Antibody side chains at a helix and strand surface of a putative quinol monooxygenase

The surface that this antibody Fv covers on its target, a putative quinol monooxygenase from Uliginosibacterium, consists of a helical stretch and a neighboring loop and strand. The helices present glutamines, a lysine and a glutamate among nonpolar residues, while the loop and strand offer proline, leucine and isoleucine. All structures and binding effects described here are computed, and none has been tested by experiment.

Target sequence: MSIHVFASVTPKPEHLAAAEAILREAVTHSRKEPGCLRYDLFRTVQGEPGFQFFETYTDQAALAAHAQSAHFQTLKEQITPLLARPLAISITTAVDVAV

Starting design: VH: EVQLQESGPSLVKPSQTLSLTCSVTGDDITSIRWSWIRKFPGNKLEYMGYIKKSNRTYYHPSLKSRISITRDTSKNQHYLQLSSVTTEDTATYYCANKFLDYWGEGTLVTVSA VL: DIVLTQSPATLSVTPGDSVSLSCRASQSEGFFLHWYQQKSHESPRLLIKYLSLRSSGIPSRFSGSGSGTDFTLSINSVETEDFGMYFCQQSTWWPETFGGGTKLEIK

Predicted complex (target, then binder):
Amino acid sequence: MSIHVFASVTPKPEHLAAAEAILREAVTHSRKEPGCLRYDLFRTVQGEPGFQFFETYTDQAALAAHAQSAHFQTLKEQITPLLARPLAISITTAVDVAV
Amino acid sequence: EVQLQESGPSLVKPSQTLSLTCSVTGDDITSIRWSWIRKFPGNKLEYMGYIKKSNRTYYHPSLKSRISITRDTSKNQHYLQLSSVTTEDTATYYCANKFLDYWGEGTLVTVSA
Amino acid sequence: DIVLTQSPATLSVTPGDSVSLSCRASQSEGFFLHWYQQKSHESPRLLIKYLSLRSSGIPSRFSGSGSGTDFTLSINSVETEDFGMYFCQQSTWWPETFGGGTKLEIK
């Protein structure tokens, strides 16, 4: 069963550009994972400036492999000092998703 | 399979430096991130820090001024040093990998005059 | 730091009972929530990783669930070897933190 992830990244305002560069690098590496079916990065247009991810993995084990990957650990280490608030991550399964 | 074993003194006097060694054996251990965890009396666990293959370290903020984690890859060992100890540092000390699925046996260190 | 509050502190049960152990996080968590067992005179053992994945060799009577700030470890039909301490742990934010533990003991 596919796993869908929604994540919000809210950097401090002075770190928006640096955060974007880090996040773009993470996109490149994550898309190479065999179990990562989707890894999309979005910019927030309303409310607090920041970024959103929509991700899809083949199953829970694939998501765990992503979480333990060197590039994801590097992302967390680089982004954490730039954040205004902790990463917000929602793990879901589909109820009704268009193809 | 990965096996870890802590070694070092069981008694340390206040104001001294606590020094522990973790010896590691097993397959594919060179890229593993190594960590130290301690368990206080009363069952409180604290993730003290970890070291990466690059020797870059990440420490618990409350320990940052007193902690050092280092490694010797030729001996497959990594080390904990905690300076200026007090009785509040009395705990069982564990080495583990960063993801905490491999743990050493633990060693009780008592800080007492 | 993210505070994890475990309840109850002690849970007394008879072998064969089914039980649930609670872990509440001070901030919304999700996937990066893990569970450990520690028996007397042993090191902690990883039971459940990433919310609901059983670690290698862990019996199917153990399961994890939860969302938001509320997480549960379930043990169906407790066996005598299951008595001991249980800790939740989060790896969402550095420093990684543990709950205070729940002692599962024989009634």

The prefixes H: and L: mark the antibody's heavy and light chains, and unprefixed residues belong to the target. Numbering is sequential along each chain. At the start, the heavy chain meets Gln68, Gln73 and Glu77, while the light chain reaches from Gln60 across the helices to Pro86, Ile89 and Ile91.

The first trial, L:p.Phe31Trp + L:p.Ser91Gln, is computed to be unfavorable. In the starting design, L:Phe31 in CDR-L1 rests against Leu63, Ala67 and Ile91, and the backbone of L:Ser91 in CDR-L3 hydrogen-bonds to Lys76. Both replacements are larger and may crowd the interface, but the mutant cannot be placed reliably on the target.

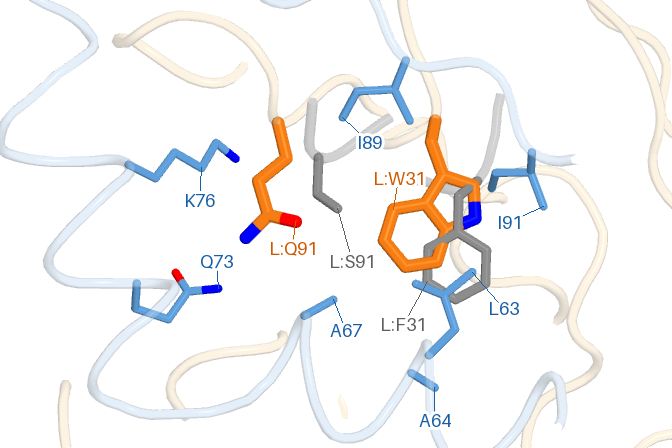
L:p.Phe31Trp + L:p.Ser91Gln near Leu63, Lys76 and Ile91, with old side chains gray, new ones orange and target residues blue. The close-ups each come from a single predicted structure, whose polar contacts are dashed; a bond that most other predictions lack is treated as absent in the text.

With L:p.Thr92Phe, predicted affinity is higher, and this becomes the best design so far. The threonine in CDR-L3 only grazes Lys76, whereas phenylalanine lies against Lys76, Leu87 and Ile89 and hydrogen-bonds to Lys76 through its backbone. The ring probably covers nonpolar surface that threonine cannot reach. Elsewhere, hydrogen bonds to Gln73 and Gln60 appear and some light-chain packing is lost.

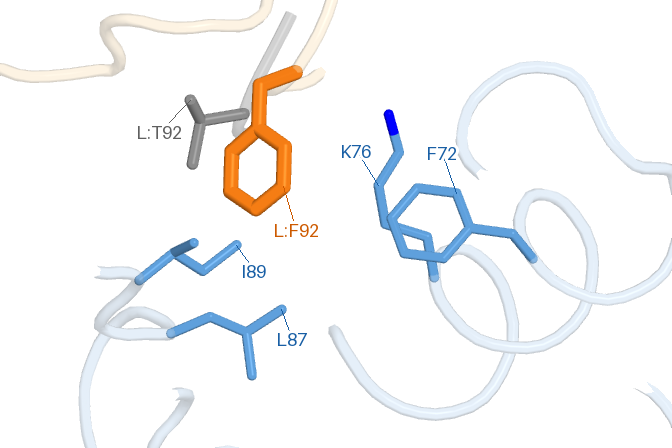
L:p.Thr92Phe with Phe72, Lys76, Leu87 and Ile89.

L:p.Phe31Gly lowers predicted affinity sharply. It removes a ring that now touches Gln60, Leu63, Ala64 and Ile91, and no dependable model of the complex results. Lost nonpolar packing is a likely cause, perhaps compounded by a more flexible loop.

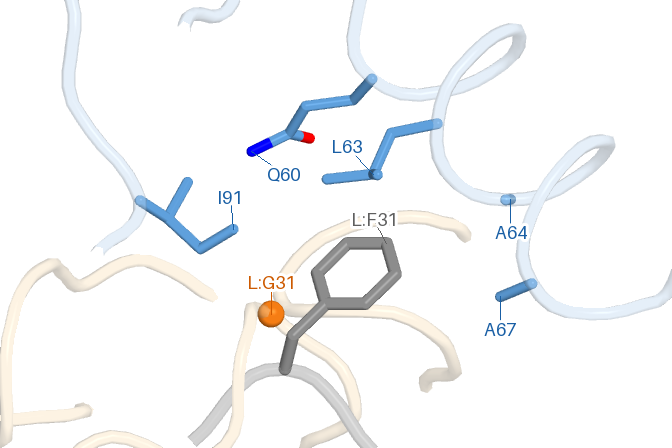
L:p.Phe31Gly with Gln60, Leu63, Ala64 and Ile91.

L:p.Ser91Asp is computed to be favorable and is carried forward. The backbone hydrogen bond to Lys76 persists and L:Trp93 gains contact with Thr80 and Leu83, although H:Lys98 loses its bond to Gln73 and L:Phe92 its packing against Lys76. A negative charge may suit the lysine's neighborhood, but no salt bridge appears, so the contacts leave the gain partly unexplained.

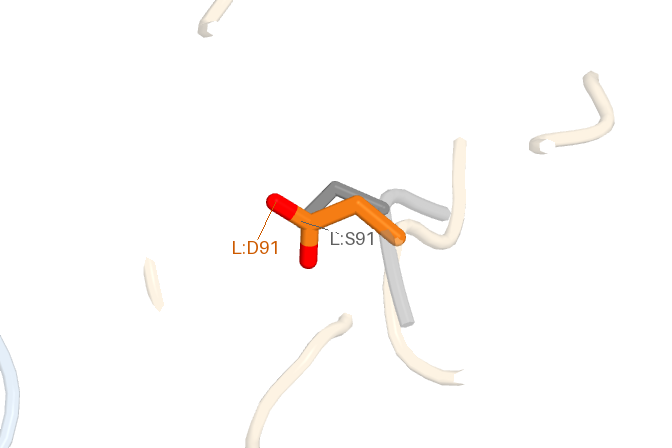
The old and new side chains of L:p.Ser91Asp.

Predicted affinity is lower for L:p.Phe31Tyr + L:p.Leu53Ser. Tyrosine keeps the packing against Leu63 and Ile91 and hydrogen-bonds to the backbone of Ala64. However, neither new residue retains its predecessor's contact with Gln60, and L:Tyr50 and L:Ser52, neighbors of the serine in CDR-L2, lose their hydrogen bonds to it. Release of Gln60 plausibly explains the decline, though either mutation could be responsible.

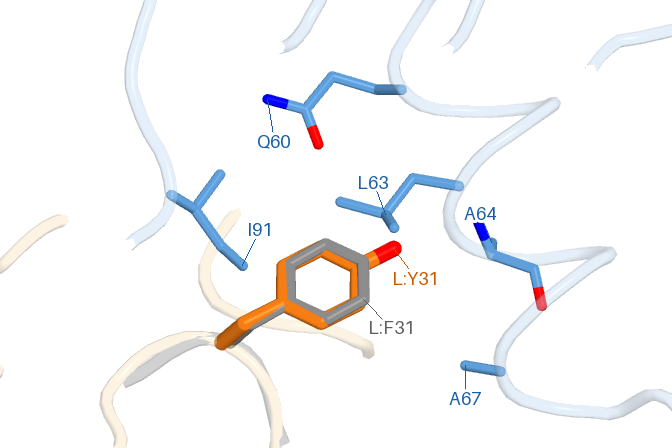
L:p.Phe31Tyr with Gln60, Leu63, Ala64 and Ile91.

The pair H:p.Tyr58Ala + L:p.Phe31Gly is computed to be strongly unfavorable. Alanine in CDR-H2 gives up the tyrosine's packing against Glu77, and the salt bridge from H:Arg33 to Glu77 also disappears. Glycine leaves only a faint contact with Ile91 where the ring covered a broad patch. The result agrees with that of the glycine alone, so the alanine's cost is unknown.

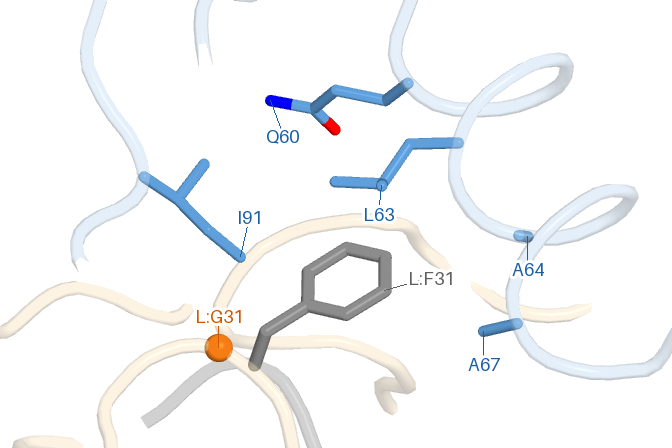
L:p.Phe31Gly with Leu63, Ala64, Ala67 and Ile91.

For H:p.Tyr50Leu + H:p.Phe99Met, predicted affinity is much lower. H:Tyr50 in CDR-H2 lies against Glu77 and hydrogen-bonds to it, while leucine makes no lasting contact. H:Phe99 in CDR-H3 covers Gln68 and Gln73, while methionine merely brushes Gln68. The H:Arg33 salt bridge is again lost. Flat rings may fit these long polar side chains better than the replacements do.

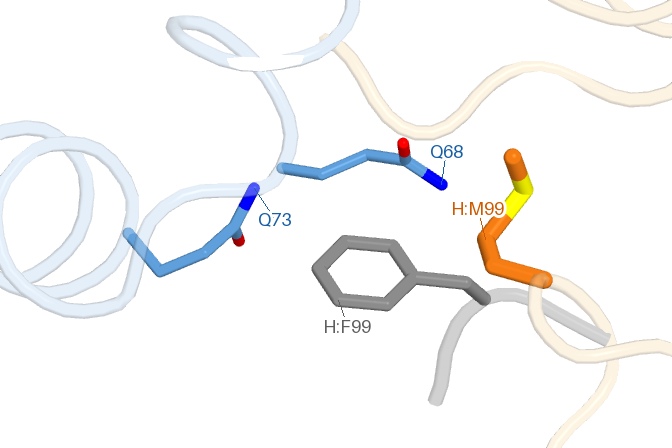
H:p.Phe99Met with Gln68 and Gln73.

L:p.Phe32Leu + L:p.Asp91Gly is computed to be highly unfavorable. It removes the CDR-L1 ring that sits against Ala67 and Phe72, and puts a flexible glycine where the backbone binds Lys76. The mutant's position on the target is uncertain, so its contacts cannot explain the loss.

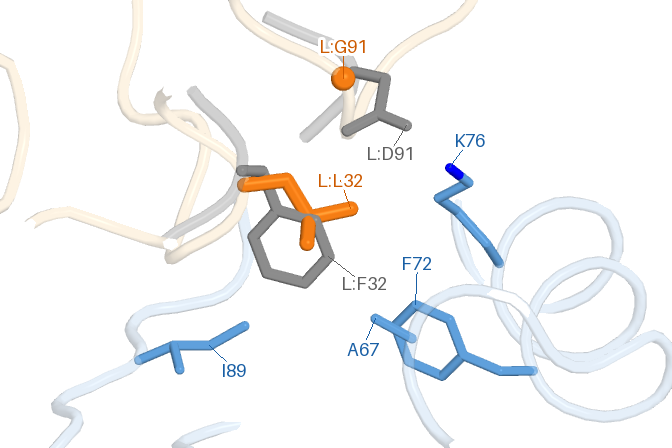
L:p.Phe32Leu + L:p.Asp91Gly with Ala67, Phe72, Lys76 and Ile89.

H:p.Tyr58Ala + L:p.Asp91Ile gives a far lower predicted affinity. The ring against Glu77 is removed, and a branched nonpolar residue replaces the aspartate whose backbone holds Lys76. Either change could disturb the fit around these adjacent charges, but there is no trustworthy model of the complex to show how.

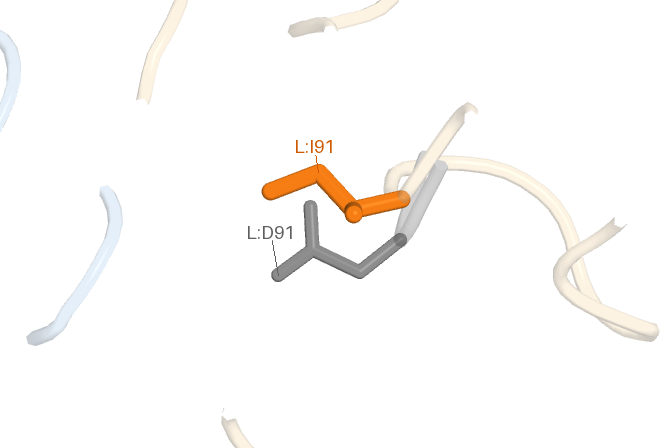
The old and new side chains of L:p.Asp91Ile.

H:p.Arg33Trp + H:p.Lys98Arg is computed to be favorable, and both mutations are kept. In CDR-H1, tryptophan forfeits the arginine's salt bridge to Glu77 but extends its packing from Gln73 to Ala70. In CDR-H3, arginine hydrogen-bonds to Gln73, which lysine scarcely reaches. H:Tyr58 also gains a hydrogen bond to Glu77. Together, these contacts appear to outweigh the lost charge pair.

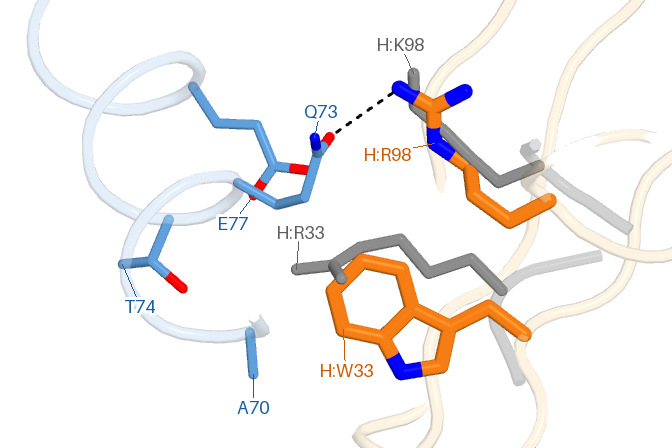
H:p.Arg33Trp + H:p.Lys98Arg with Ala70, Gln73, Thr74 and Glu77.

With H:p.Lys52Arg + H:p.Lys53Thr in CDR-H2, predicted affinity is higher again, and the pair joins the best design so far. H:Arg52 keeps the lysine's salt bridge to Glu77 and adds a hydrogen bond to Thr74, while L:Phe32 loses contact with Ile89. The guanidinium group's ability to serve several partners may explain the gain. Neither H:Lys53 nor H:Thr53 holds a target contact, though an indirect contribution is possible.

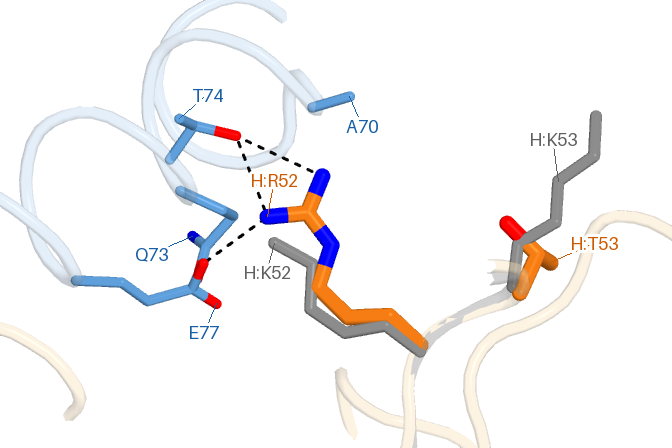
H:p.Lys52Arg + H:p.Lys53Thr with Ala70, Gln73, Thr74 and Glu77.

H:p.Asp101Glu leaves predicted affinity essentially unchanged and is not retained. The longer CDR-H3 side chain hydrogen-bonds to Gln68, whereas aspartate has no stable contact. The cost of ordering and desolvating the glutamate may cancel the benefit of that bond.

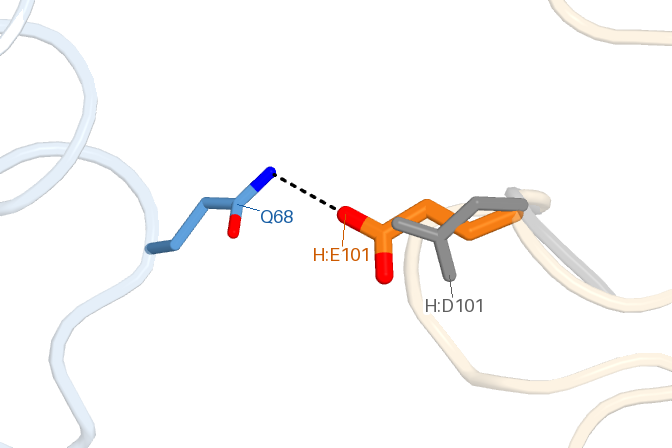
H:p.Asp101Glu with Gln68.

L:p.Glu29Val + L:p.Gly30Ser is computed to be favorable and is carried forward. Neither original CDR-L1 residue engages the target, and of the new ones only serine lightly touches Ile89. The main differences lie elsewhere: L:Phe31 exchanges Gln60 for Ile89, H:Arg56 forms a salt bridge to Glu77 as H:Tyr50 loses its hydrogen bond there, and H:Arg98 no longer sits near the like-charged Lys76. This suggests an indirect benefit from a shift in how the antibody sits.

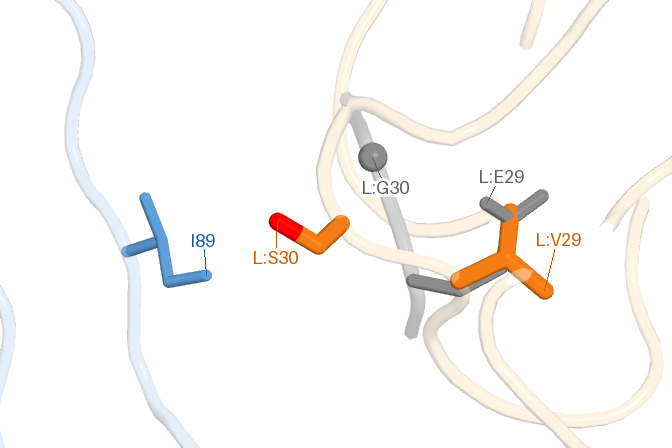
L:p.Glu29Val + L:p.Gly30Ser with Ile89, the previous binder superimposed on the new pose.

After L:p.Phe32Tyr + L:p.Asp91Phe, predicted affinity is much lower. Tyrosine keeps the contact with Phe72 and adds Ala67, the backbone bond to Lys76 survives, and L:Phe92 gains Ile89. These contacts do not account for the decline. Burial of a hydroxyl group or exchange of the aspartate's charge for bulk might contribute.

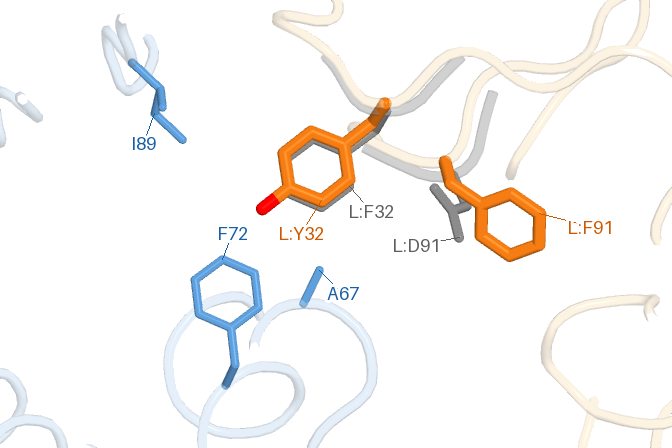
L:p.Phe32Tyr + L:p.Asp91Phe with Ala67, Phe72 and Ile89.

H:p.Arg52Ser + L:p.Phe92Tyr is computed to be strongly unfavorable. Serine, presumably too short, loses the arginine's hydrogen bond to Thr74. Tyrosine keeps the backbone bond to Lys76 but trades packing against Leu87 for a hydrogen bond to that residue's backbone. L:Phe31 releases Ile89, and L:Leu53 leaves Gln60 as L:Tyr50 bonds to it. The new polar contacts apparently fail to compensate.

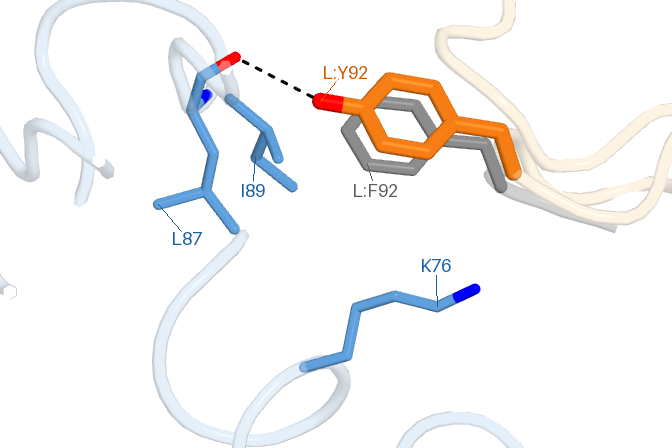
L:p.Phe92Tyr with Lys76, Leu87 and Ile89.

For H:p.Trp33His + L:p.Ser30Phe, predicted affinity is far lower. Phenylalanine spreads over Leu87, Ala88 and Ile89, well beyond the serine's reach, but histidine loses the tryptophan's hold on Ala70 and Gln73. Despite further light-chain gains at Ala67 and Ile89, H:Arg52 parts from Thr74, L:Phe31 from Ile89 and L:Trp93 from Pro86. Added bulk at one edge may unsettle the interface, or simply fail to offset the missing indole.

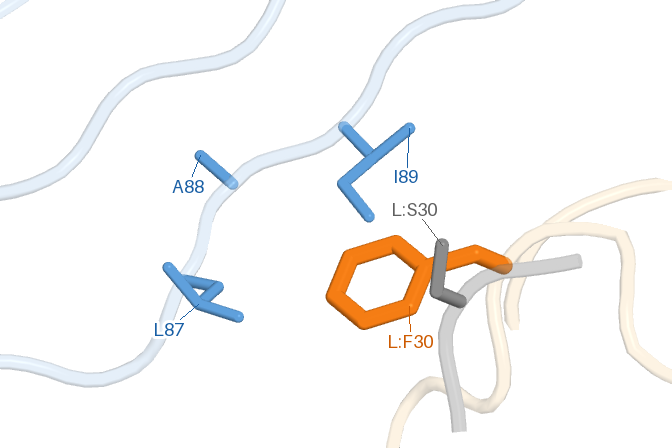
L:p.Ser30Phe with Leu87, Ala88 and Ile89.

The best design overall combines H:p.Arg33Trp + H:p.Lys52Arg + H:p.Lys53Thr + H:p.Lys98Arg with L:p.Glu29Val + L:p.Gly30Ser + L:p.Ser91Asp + L:p.Thr92Phe. Its predicted affinity is much higher than that of the starting design, and its interface is modeled with confidence.

Final design: VH: EVQLQESGPSLVKPSQTLSLTCSVTGDDITSIWWSWIRKFPGNKLEYMGYIRTSNRTYYHPSLKSRISITRDTSKNQHYLQLSSVTTEDTATYYCANRFLDYWGEGTLVTVSA VL: DIVLTQSPATLSVTPGDSVSLSCRASQSVSFFLHWYQQKSHESPRLLIKYLSLRSSGIPSRFSGSGSGTDFTLSINSVETEDFGMYFCQQDFWWPETFGGGTKLEIK

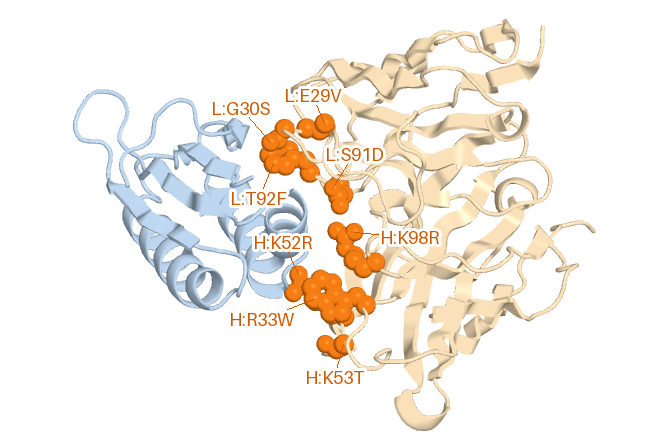
The final complex, with the target pale blue, the binder pale orange and side chains that differ from the start as orange spheres.

The predictions favor a binder that covers this target's nonpolar patches with aromatic rings: L:Phe31 on Leu63, Ile89 and Ile91, L:Phe32 on Phe72, and L:Phe92 on Leu87. They also favor aspartate at L:91, whose backbone joins that of L:Phe92 in holding Lys76. Single mutations support the choices at L:31, L:91 and L:92, while the other preferences rest on paired changes. On the heavy chain, the favored arrangement places the broad rings of H:Trp33 and H:Phe99 over Gln68, Ala70 and Gln73, with arginines at H:52 and H:98 reaching Thr74 and Gln73. H:Arg56 and H:Tyr58 engage Glu77, and CDR-L2 holds Gln60.

The predictions argue against glycine at L:31 and against combinations that shrink the contacting rings, turn the light-chain phenylalanines into tyrosines, or put glycine or bulky uncharged residues at L:91. An added hydrogen bond or packing contact does not by itself mean higher predicted affinity, particularly when established contacts are lost along with it.